# Antibody Fv designs against a bacterial N-acetyltransferase

The binder covers a polar, partly charged stretch of helix on a bacterial N-acetyltransferase, along with hydrophobic side chains from neighbouring strands and loops. All structures and binding outcomes here are computational estimates, and none has been measured.

Target sequence: MKIFETQRLILRELKIEDISSLFQILNDKDTMSYYPSTYDISGVTKWIEKNMNSYRENGFGLWAVLLKKNNQFIGQCGISLQNINGKIVPEIGYHINKNFWNNGYATESAKACLEFGFKNLRLDEIFIHTYIKNIASQRIAEKIGMTKLYEYEKLLIAHNVKWNHVVYSKKC

Starting Fv: VH: QVQLVQSGAELKKPGSSVKVSCKASGYDFTSSPMNWVKQAPGQGLEWIGRIVVAISLTHYNQDFKDKATLTVDKSTNTAYMELSSLRSEDTAVYYCARLLKFSLADWGQGTLVTVSS VL: DIQMTQSPSTLSASVGDRVTITCKASENDYAAFSWYQQKPGKAPKLLIYGASNLQTGVPSRFSGSGSGTDFTLTISSLQPDDFATYYCGQIHRTITTFGQGTKVEVK

Co-folded model of the target and the binder:
């Protein structure tokens, strides 16, 4: 189901038929270099199901990002509930297929998701948190008008490692 | 053991308001949305709305958006539903119910609200 | 808005009967489809979640299935405890909708 459009992009709900396209992104080591691991097919299936569940409960989640011109699936972007330093908050997340990097698609979609979150969902504050070495993600947070709040050491429970994360937010 | 304990029965006059409470125990209150359901005498179940407890985000049945207001107090693990401008057709049993696995898995005992002149 | 139509509205049955209740939804979402039992003066009780998954503590004589937009609750051999009203429910795009109910009465 289509949620909204931007100048160049369509955002719609993820569906099971997206497994193959999303796998190309979430199984890719370059795309996932600032994450502790990549996803196999089972992991991507669970990811899509988790987002379908979030649409049902919350009215948002990560959405498929398509190019308007040819309906090509190029990634995902949306809002999810995340535990950031002990508090559950709405966060913008995104992953763009590396063949489409450096075209401003992540910024374009993230900015639109931020506006949707304030206007349509009436959220008061929206966050991004990311590994401190992920400079590209920090740059996107700044470009969509977020302010750096703090850093913290996050325990990545599934991998038993601690990575320093930086937290950005914008208030409505 | 999950428990949802609701406040007691209310007798109200038309035009007044009522606030029904639902105290949750046995699970992480912020991990599951809380729902409210109306059942008028002899009638079926009618969904009023849901609150995403962690961020106080509400979703309402369109028929209730000007009637009901859903809130939570995280410090006491209590959900609230306020009904305004009460009329006789608001006479019903009202349930809170916890959403888990996209179903109403746990229900409060119900609160009878009676509106009579 | 999702429309949920249960049939029948009332069903007369005897202990030991196989009972089938149908719910027709205008949209299907098997993961968010559920069945509830309610006895007079009591809160509803979840029986089936995800269209076919039996909730903990529910007897195995209850089962659920779905095909297209048609969902079915089956009681394989009706017991005295099963005379009650049954509701289907579904979440679609944050909105929860219930069927109108099916009263199962003693014949």
């Amino acid at each position: 189901m289509k949620i909204f459009e931007t100048q160049r992009l369509i955002l719609r709900e993820l569906k099971i038929e997206d497994i193959s396209s999303l796998f190309q992104i979430l199984n890719d080591k370059d795309t996932m270099s600032y994450y502790p691991s990549t996803y196999d097919i089972s992991g991507v299936t669970k990811w899509i199901e988790k987002n379908m569940n979030s649409y049902r409960e919350n009215g948002f989640g990560l959405w498929a990002v398509l190019l308007k011109k040819n309906n090509q699936f190029i990634g995902q972007c949306g809002i999810s509930l995340q535990n950031i330093n002990g508090k559950i908050v709405p966060e913008i997340g995104y992953h763009i297929n590396k063949n489409f990097w450096n075209n401003g698609y992540a910024t374009e979609s993230a900015k639109a998701c931020l506006e949707f979150g304030f206007k349509n969902l009436r959220l008061d504050e929206i966050f991004i948190h990311t590994y401190i070495k992920n400079i590209a993600s920090q740059r996107i947070a700044e470009k969509i008008g977020m302010t750096k709040l703090y850093e913290y050491e996050k325990l990545l429970i599934a991998h038993n490692v601690k990575w320093n994360h930086v937290v950005y937010s914008k208030k409505c | 053991q999950v428990q949802l304990v609701q406040s007691g029965a209310e007798l109200k006059k038309p035009g007044s308001s009522v606030k029904v409470s639902c105290k949750a125990s046995g699970y992480d209150f912020t991990s599951s949305p809380m729902n409210w359901v109306k059942q008028a005498p002899g009638q079926g179940l009618e969904w009023i709305g849901r609150i995403v407890v962690a961020i106080s985000l509400t979703h309402y049945n369109q028929d209730f958006k000007d009637k009901a207001t859903l809130t939570v107090d995280k410090s006491t693990n209590t959900a609230y539903m306020e009904l305004s401008s009460l009329r006789s057709e608001d006479t019903a049993v009202y349930y809170c119910a916890r959403l888990l696995k996209f179903s109403l898995a746990d229900w409060g005992q119900g609160t009878l609200v009676t509106v009579s002149s | 808005d999702i429309q949920m139509t249960q049939s029948p509205s009332t069903l007369s049955a005897s202990v030991g009967d196989r009972v089938t209740i149908t719910c027709k939804a205008s949209e299907n979402d098997y993961a968010a489809f559920s069945w509830y039992q309610q006895k007079p003066g009591k809160a509803p009780k979840l029986l089936i979640y995800g269209a076919s998954n039996l909730q903990t503590g529910v007897p195995s004589r209850f089962s659920g299935s779905g095909s297209g937009t048609d969902f079915t609750l089956t009681i394989s051999s009706l017991q005295p405890d099963d005379f009650a009203t049954y509701y289907c429910g579904q979440i679609h795009r944050t909105i929860t909708t219930f069927g109108q109910g099916t009263k199962v009465e003693v014949k």

Heavy- and light-chain residues carry the prefixes H: and L:, while target residues have none. Numbering is sequential along each chain. Each design is built on and compared with the reference, the best design up to that point, beginning with the starting Fv.

1. H:V52I lengthens a CDR-H2 valine that rests against Asn58 in the target helix. The design ranks better and becomes the reference. The isoleucine only grazes Glu57, Asn58 and Leu81, while H:Leu57 gains contact with Leu123. The benefit may come from how the loop settles, since the direct contacts explain little.

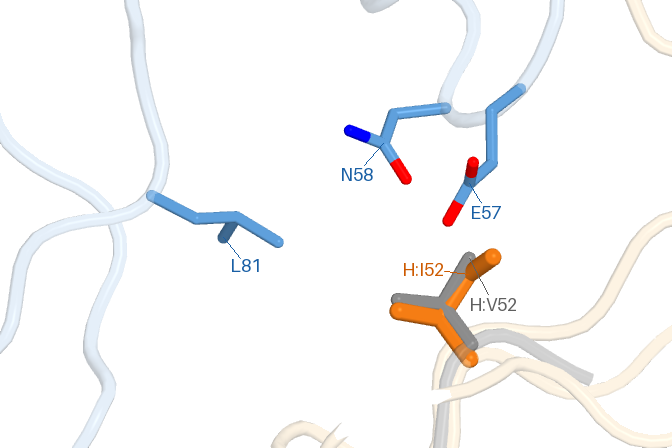
H:V52I near Glu57, Asn58 and Leu81, with the old side chain gray, the new one orange and target residues blue. The close-ups each come from a single predicted structure, whose polar contacts are dashed; the discussion ignores those that don't recur across predictions.

2. H:A54R replaces a small CDR-H2 residue touching Ile88 on a target strand. Predicted affinity falls, and the alanine stays. Arginine still meets Ile88 but gains no polar partner, so its bulk and charge probably suit this hydrophobic spot poorly.

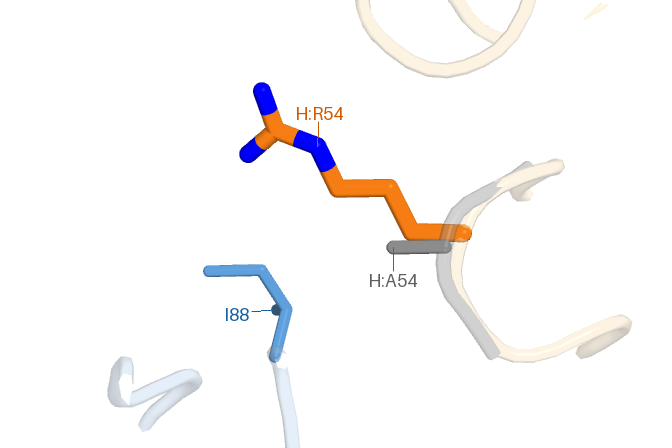
H:A54R beside Ile88.

3. H:L57R puts a long, charged side chain in CDR-H2 where leucine contacts Leu123 in a target loop. This design ranks far worse and is dropped. Arginine lies against Leu121 and hydrogen-bonds to its backbone, but the Leu123 contact is gone. Holding a large cation among leucines likely costs more than the bond returns.

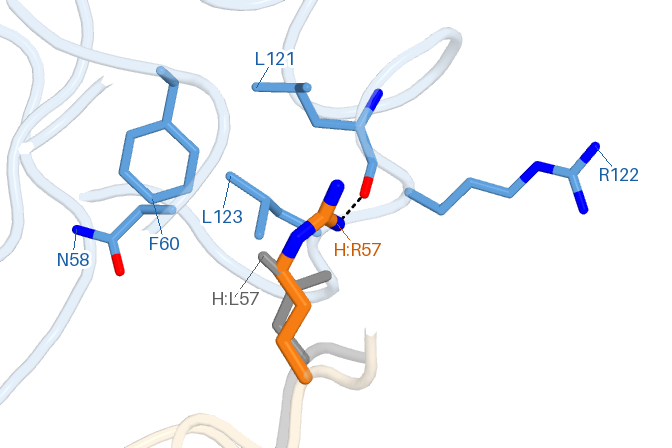
H:L57R with Asn58, Phe60, Leu121, Arg122 and Leu123.

4. H:L57G removes the same leucine side chain from beside Leu123. By the model, the design is less likely to bind, so leucine is retained. Glycine makes no lasting target contact, although H:Ile55 picks up Phe60. An unfilled space and a more flexible loop are plausible causes.

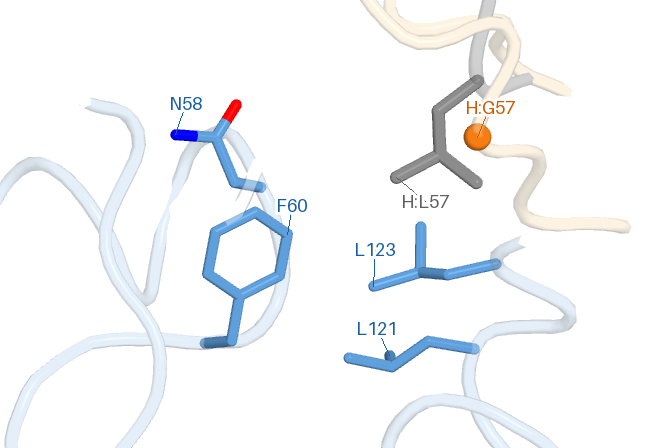
H:L57G with Asn58, Phe60, Leu121 and Leu123.

5. H:P33Y exchanges a CDR-H1 proline lying against Glu57 for tyrosine. Predicted affinity rises, and this is the new reference. Tyrosine contacts both Glu57 and Asn58 and hydrogen-bonds to Asn58, while H:His59 also closes against Asn58. A broad ring with a polar tip seems well matched to this exposed end of the helix.

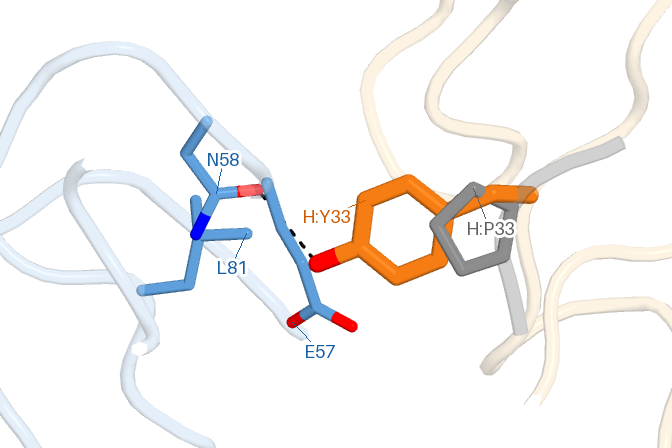
H:P33Y with Glu57, Asn58 and Leu81.

6. H:F102S shrinks a CDR-H3 phenylalanine that spans Asn53, Arg56 and Glu57. The mutation is expected to enhance affinity and is carried forward. Serine hydrogen-bonds to each of these residues, and its backbone also bonds to Glu57. L:Ala32 now reaches Arg56, though H:His59 loses its bond to the Asn58 backbone. The small hydroxyl probably satisfies polar groups that the ring could only cover.

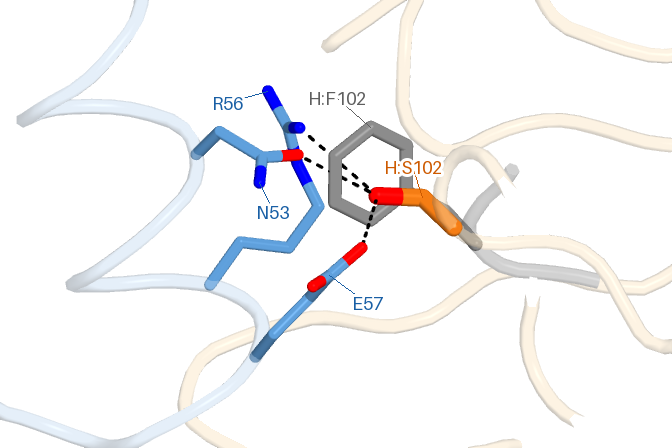
H:F102S with Asn53, Arg56 and Glu57.

7. H:I52L swaps the isoleucine touching Asn58 for its isomer. The ranking is about the same, and the reference stands. Leucine takes over the Leu81 contact from H:Ile55, which shifts to Pro90. H:Leu57 gains Phe60, and H:Tyr33 bonds to the Glu57 backbone. The contacts appear to be redistributed with little net benefit.

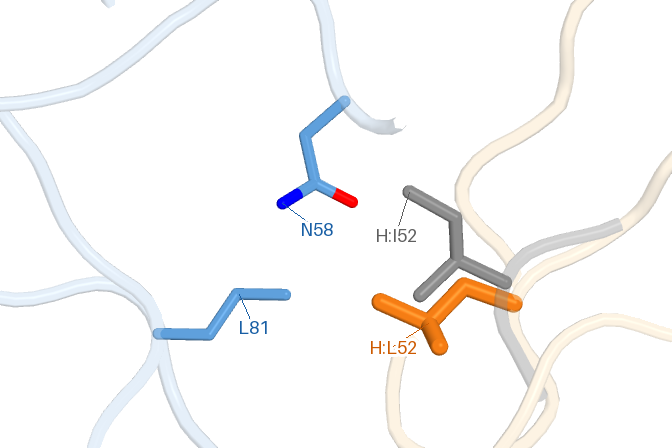
H:I52L with Asn58 and Leu81.

8. L:R93V replaces a CDR-L3 arginine that lies against Met1 and forms a salt bridge with Glu13. Predicted affinity falls sharply, and arginine is kept. Valine has no consistent contact with the target. H:His59 regains its backbone bond, but H:Ser102 and L:Ala32 lose Arg56, and L:Thr94 loses its contact with Asn58. The arginine's reach and charge probably anchor this edge and steady the helix contacts too.

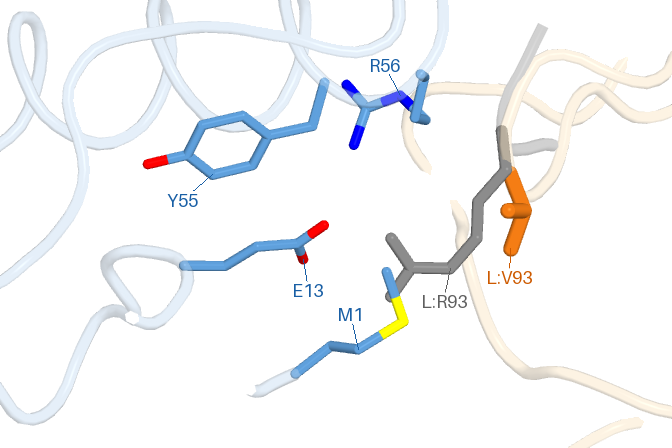
L:R93V with Met1, Glu13, Tyr55 and Arg56.

9. H:I52T tries a smaller, polar residue in place of the isoleucine against Asn58. Predicted affinity is essentially unchanged, so isoleucine remains. Threonine only brushes Asn58 and Leu81. H:Arg50 gains a bond to the Glu57 backbone, perhaps offsetting the contacts lost between H:Tyr33 and Glu57 and between H:Ile55 and Leu81. Because threonine is about as small as valine, size alone is unlikely to explain the first design's result.

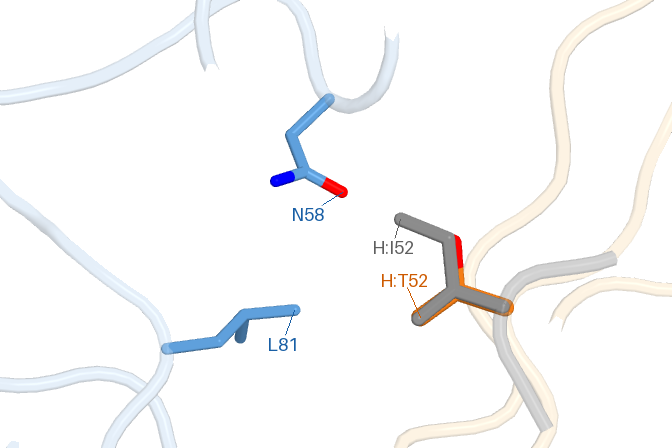
H:I52T with Asn58 and Leu81.

10. H:H59Y enlarges the CDR-H2 ring resting on Asn58. The design ranks level with the reference and is not adopted. Tyrosine keeps that contact and adds a hydrogen bond to the Asn58 backbone, while Leu81 passes from H:Ile55 to H:Ile52. The bond may merely replace one that the backbone would make with water.

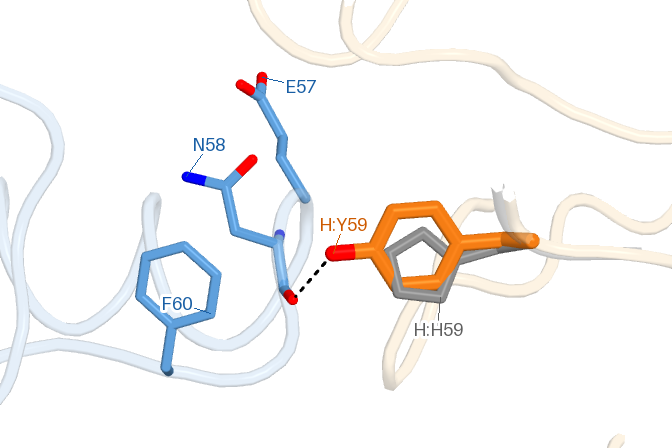
H:H59Y with Glu57, Asn58 and Phe60.

11. H:S102D adds negative charge where serine hydrogen-bonds to Asn53, Arg56 and Glu57. It is expected to reduce affinity, and serine stays. Aspartate keeps the Asn53 bond and the backbone bond to Glu57, and forms a salt bridge with Arg56. However, it sits close to the like charge of Glu57, L:Asp29 loses its own bridge to Arg56, and L:Thr94 leaves Asn58. The likely result is added repulsion with no net gain in ion pairing.

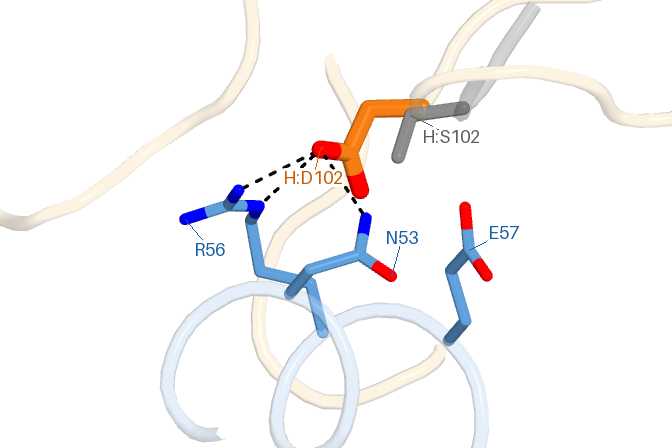
H:S102D with Asn53, Arg56 and Glu57.

12. L:A31L extends a CDR-L1 alanine that just skims Arg56. By the model, binding is about as likely as before, and the reference is unchanged. Leucine also stays at the fringe of Arg56, so its added surface seems unused. L:Tyr30 gains contact with Met52, while L:Asp29 loses its salt bridge.

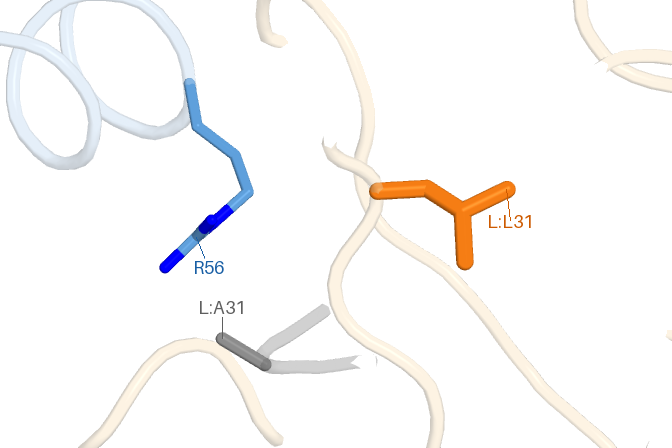
L:A31L near Arg56, with the old binder overlaid on the new pose.

13. H:H59F substitutes a nonpolar ring for the histidine against Asn58. Predicted affinity holds steady, and histidine is retained. Phenylalanine makes the same contact. Together with the tyrosine result, this suggests that the ring's hydrogen-bonding ability matters little here.

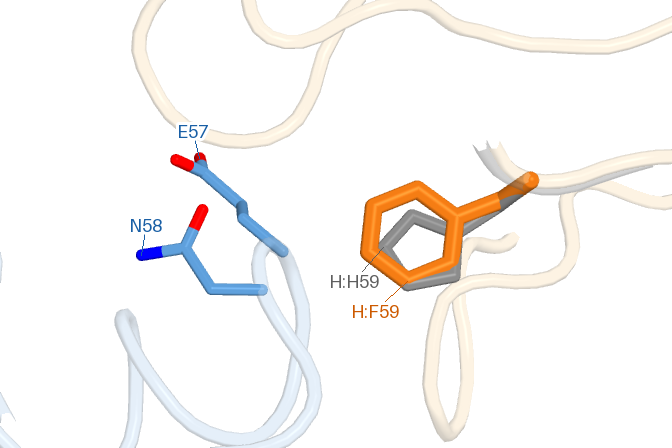
H:H59F with Glu57 and Asn58.

14. H:L57N gives the position touching Leu123 a neutral, polar side chain of similar size. The design ranks about the same and is set aside. Asparagine trades the Leu123 contact for a hydrogen bond to the Leu121 backbone. Arginine makes that bond too, so the difference probably lies in size and charge: a medium, uncharged residue fits whether or not it is hydrophobic.

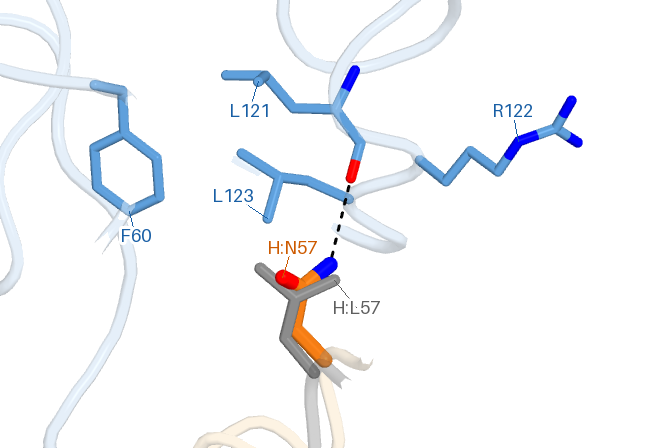
H:L57N with Phe60, Leu121, Arg122 and Leu123.

15. L:A32D places an acid in CDR-L1 where alanine touches Arg56. The model makes this design less likely to bind, and the mutation is discarded. Aspartate forms a salt bridge with Arg56 and H:His59 recovers its backbone bond, but H:Ser102 loses its bond to Arg56 and H:Tyr33 its contact with Glu57. The new charge may compete for an arginine that already has partners.

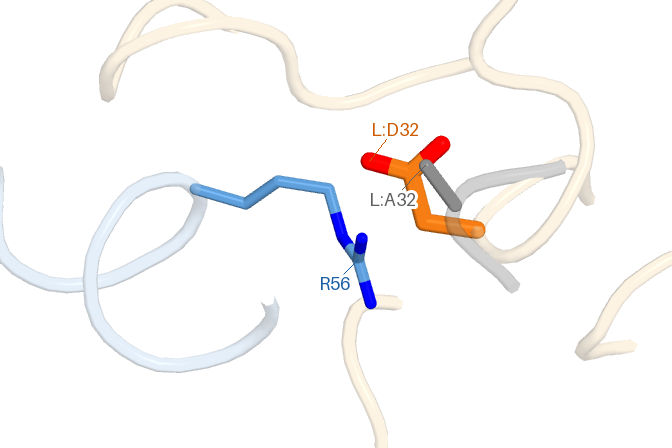
L:A32D beside Arg56.

16. H:L99D changes the CDR-H3 leucine lying against Glu57 to aspartate. It ranks worse, so leucine remains. Aspartate makes no sustained contact with the target. Lost packing and an acid brought near a glutamate could both contribute.

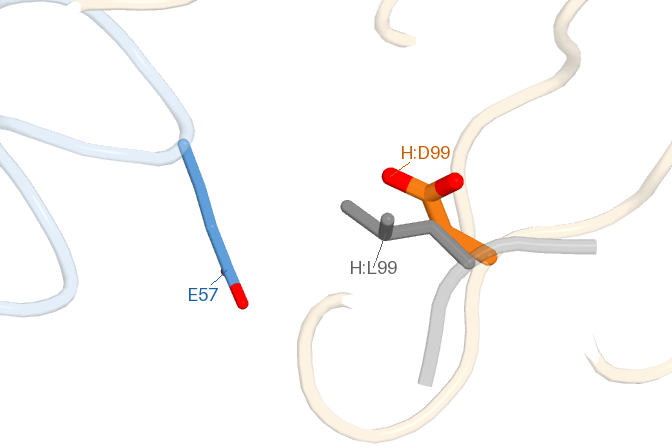
H:L99D near Glu57.

17. H:D28T removes a charge from a CDR-H1 position with no regular target contact. No appreciable change in affinity is expected, and the reference stands. Threonine does not engage the target either, consistent with a position outside the interface.

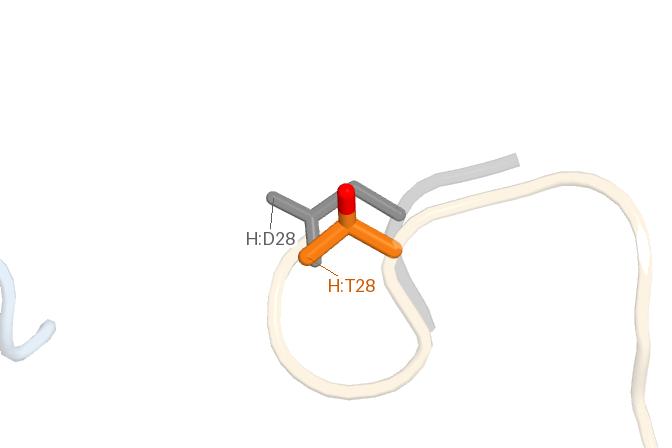
H:D28T, with no target residue close enough to be drawn.

The best design overall is design 6, which carries H:V52I/P33Y/F102S. It ranks far better than the starting Fv, and its interface is predicted with confidence.

Final Fv: VH: QVQLVQSGAELKKPGSSVKVSCKASGYDFTSSYMNWVKQAPGQGLEWIGRIIVAISLTHYNQDFKDKATLTVDKSTNTAYMELSSLRSEDTAVYYCARLLKSSLADWGQGTLVTVSS VL: DIQMTQSPSTLSASVGDRVTITCKASENDYAAFSWYQQKPGKAPKLLIYGASNLQTGVPSRFSGSGSGTDFTLTISSLQPDDFATYYCGQIHRTITTFGQGTKVEVK

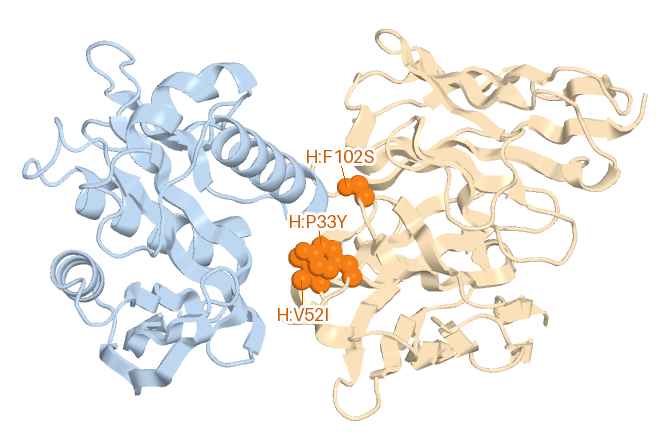
The final complex, with the target pale blue, the binder pale orange and side chains that differ from the start as orange spheres.

The predictions favor a binder centred on the helix residues Asn53, Arg56, Glu57 and Asn58. This patch is best met by a small, neutral hydrogen-bonding residue at H:102, tyrosine at H:33 and leucine at H:99. At the edge, the long, positive L:Arg93 is favored for reaching Met1 and Glu13.

In CDR-H2, the predictions favor alanine over arginine at H:54, facing Ile88, and a medium, uncharged side chain at H:57, near Leu121 and Leu123. There is more freedom at H:52, where isoleucine, leucine and threonine rank alike, and at H:59, where histidine, tyrosine and phenylalanine do.

By the model, the changes to avoid are shortening L:Arg93 to valine, putting arginine or glycine at H:57, and adding acids around Arg56 and Glu57. Aspartate at H:99, H:102 or L:32 lowers predicted affinity, even where it forms a new salt bridge.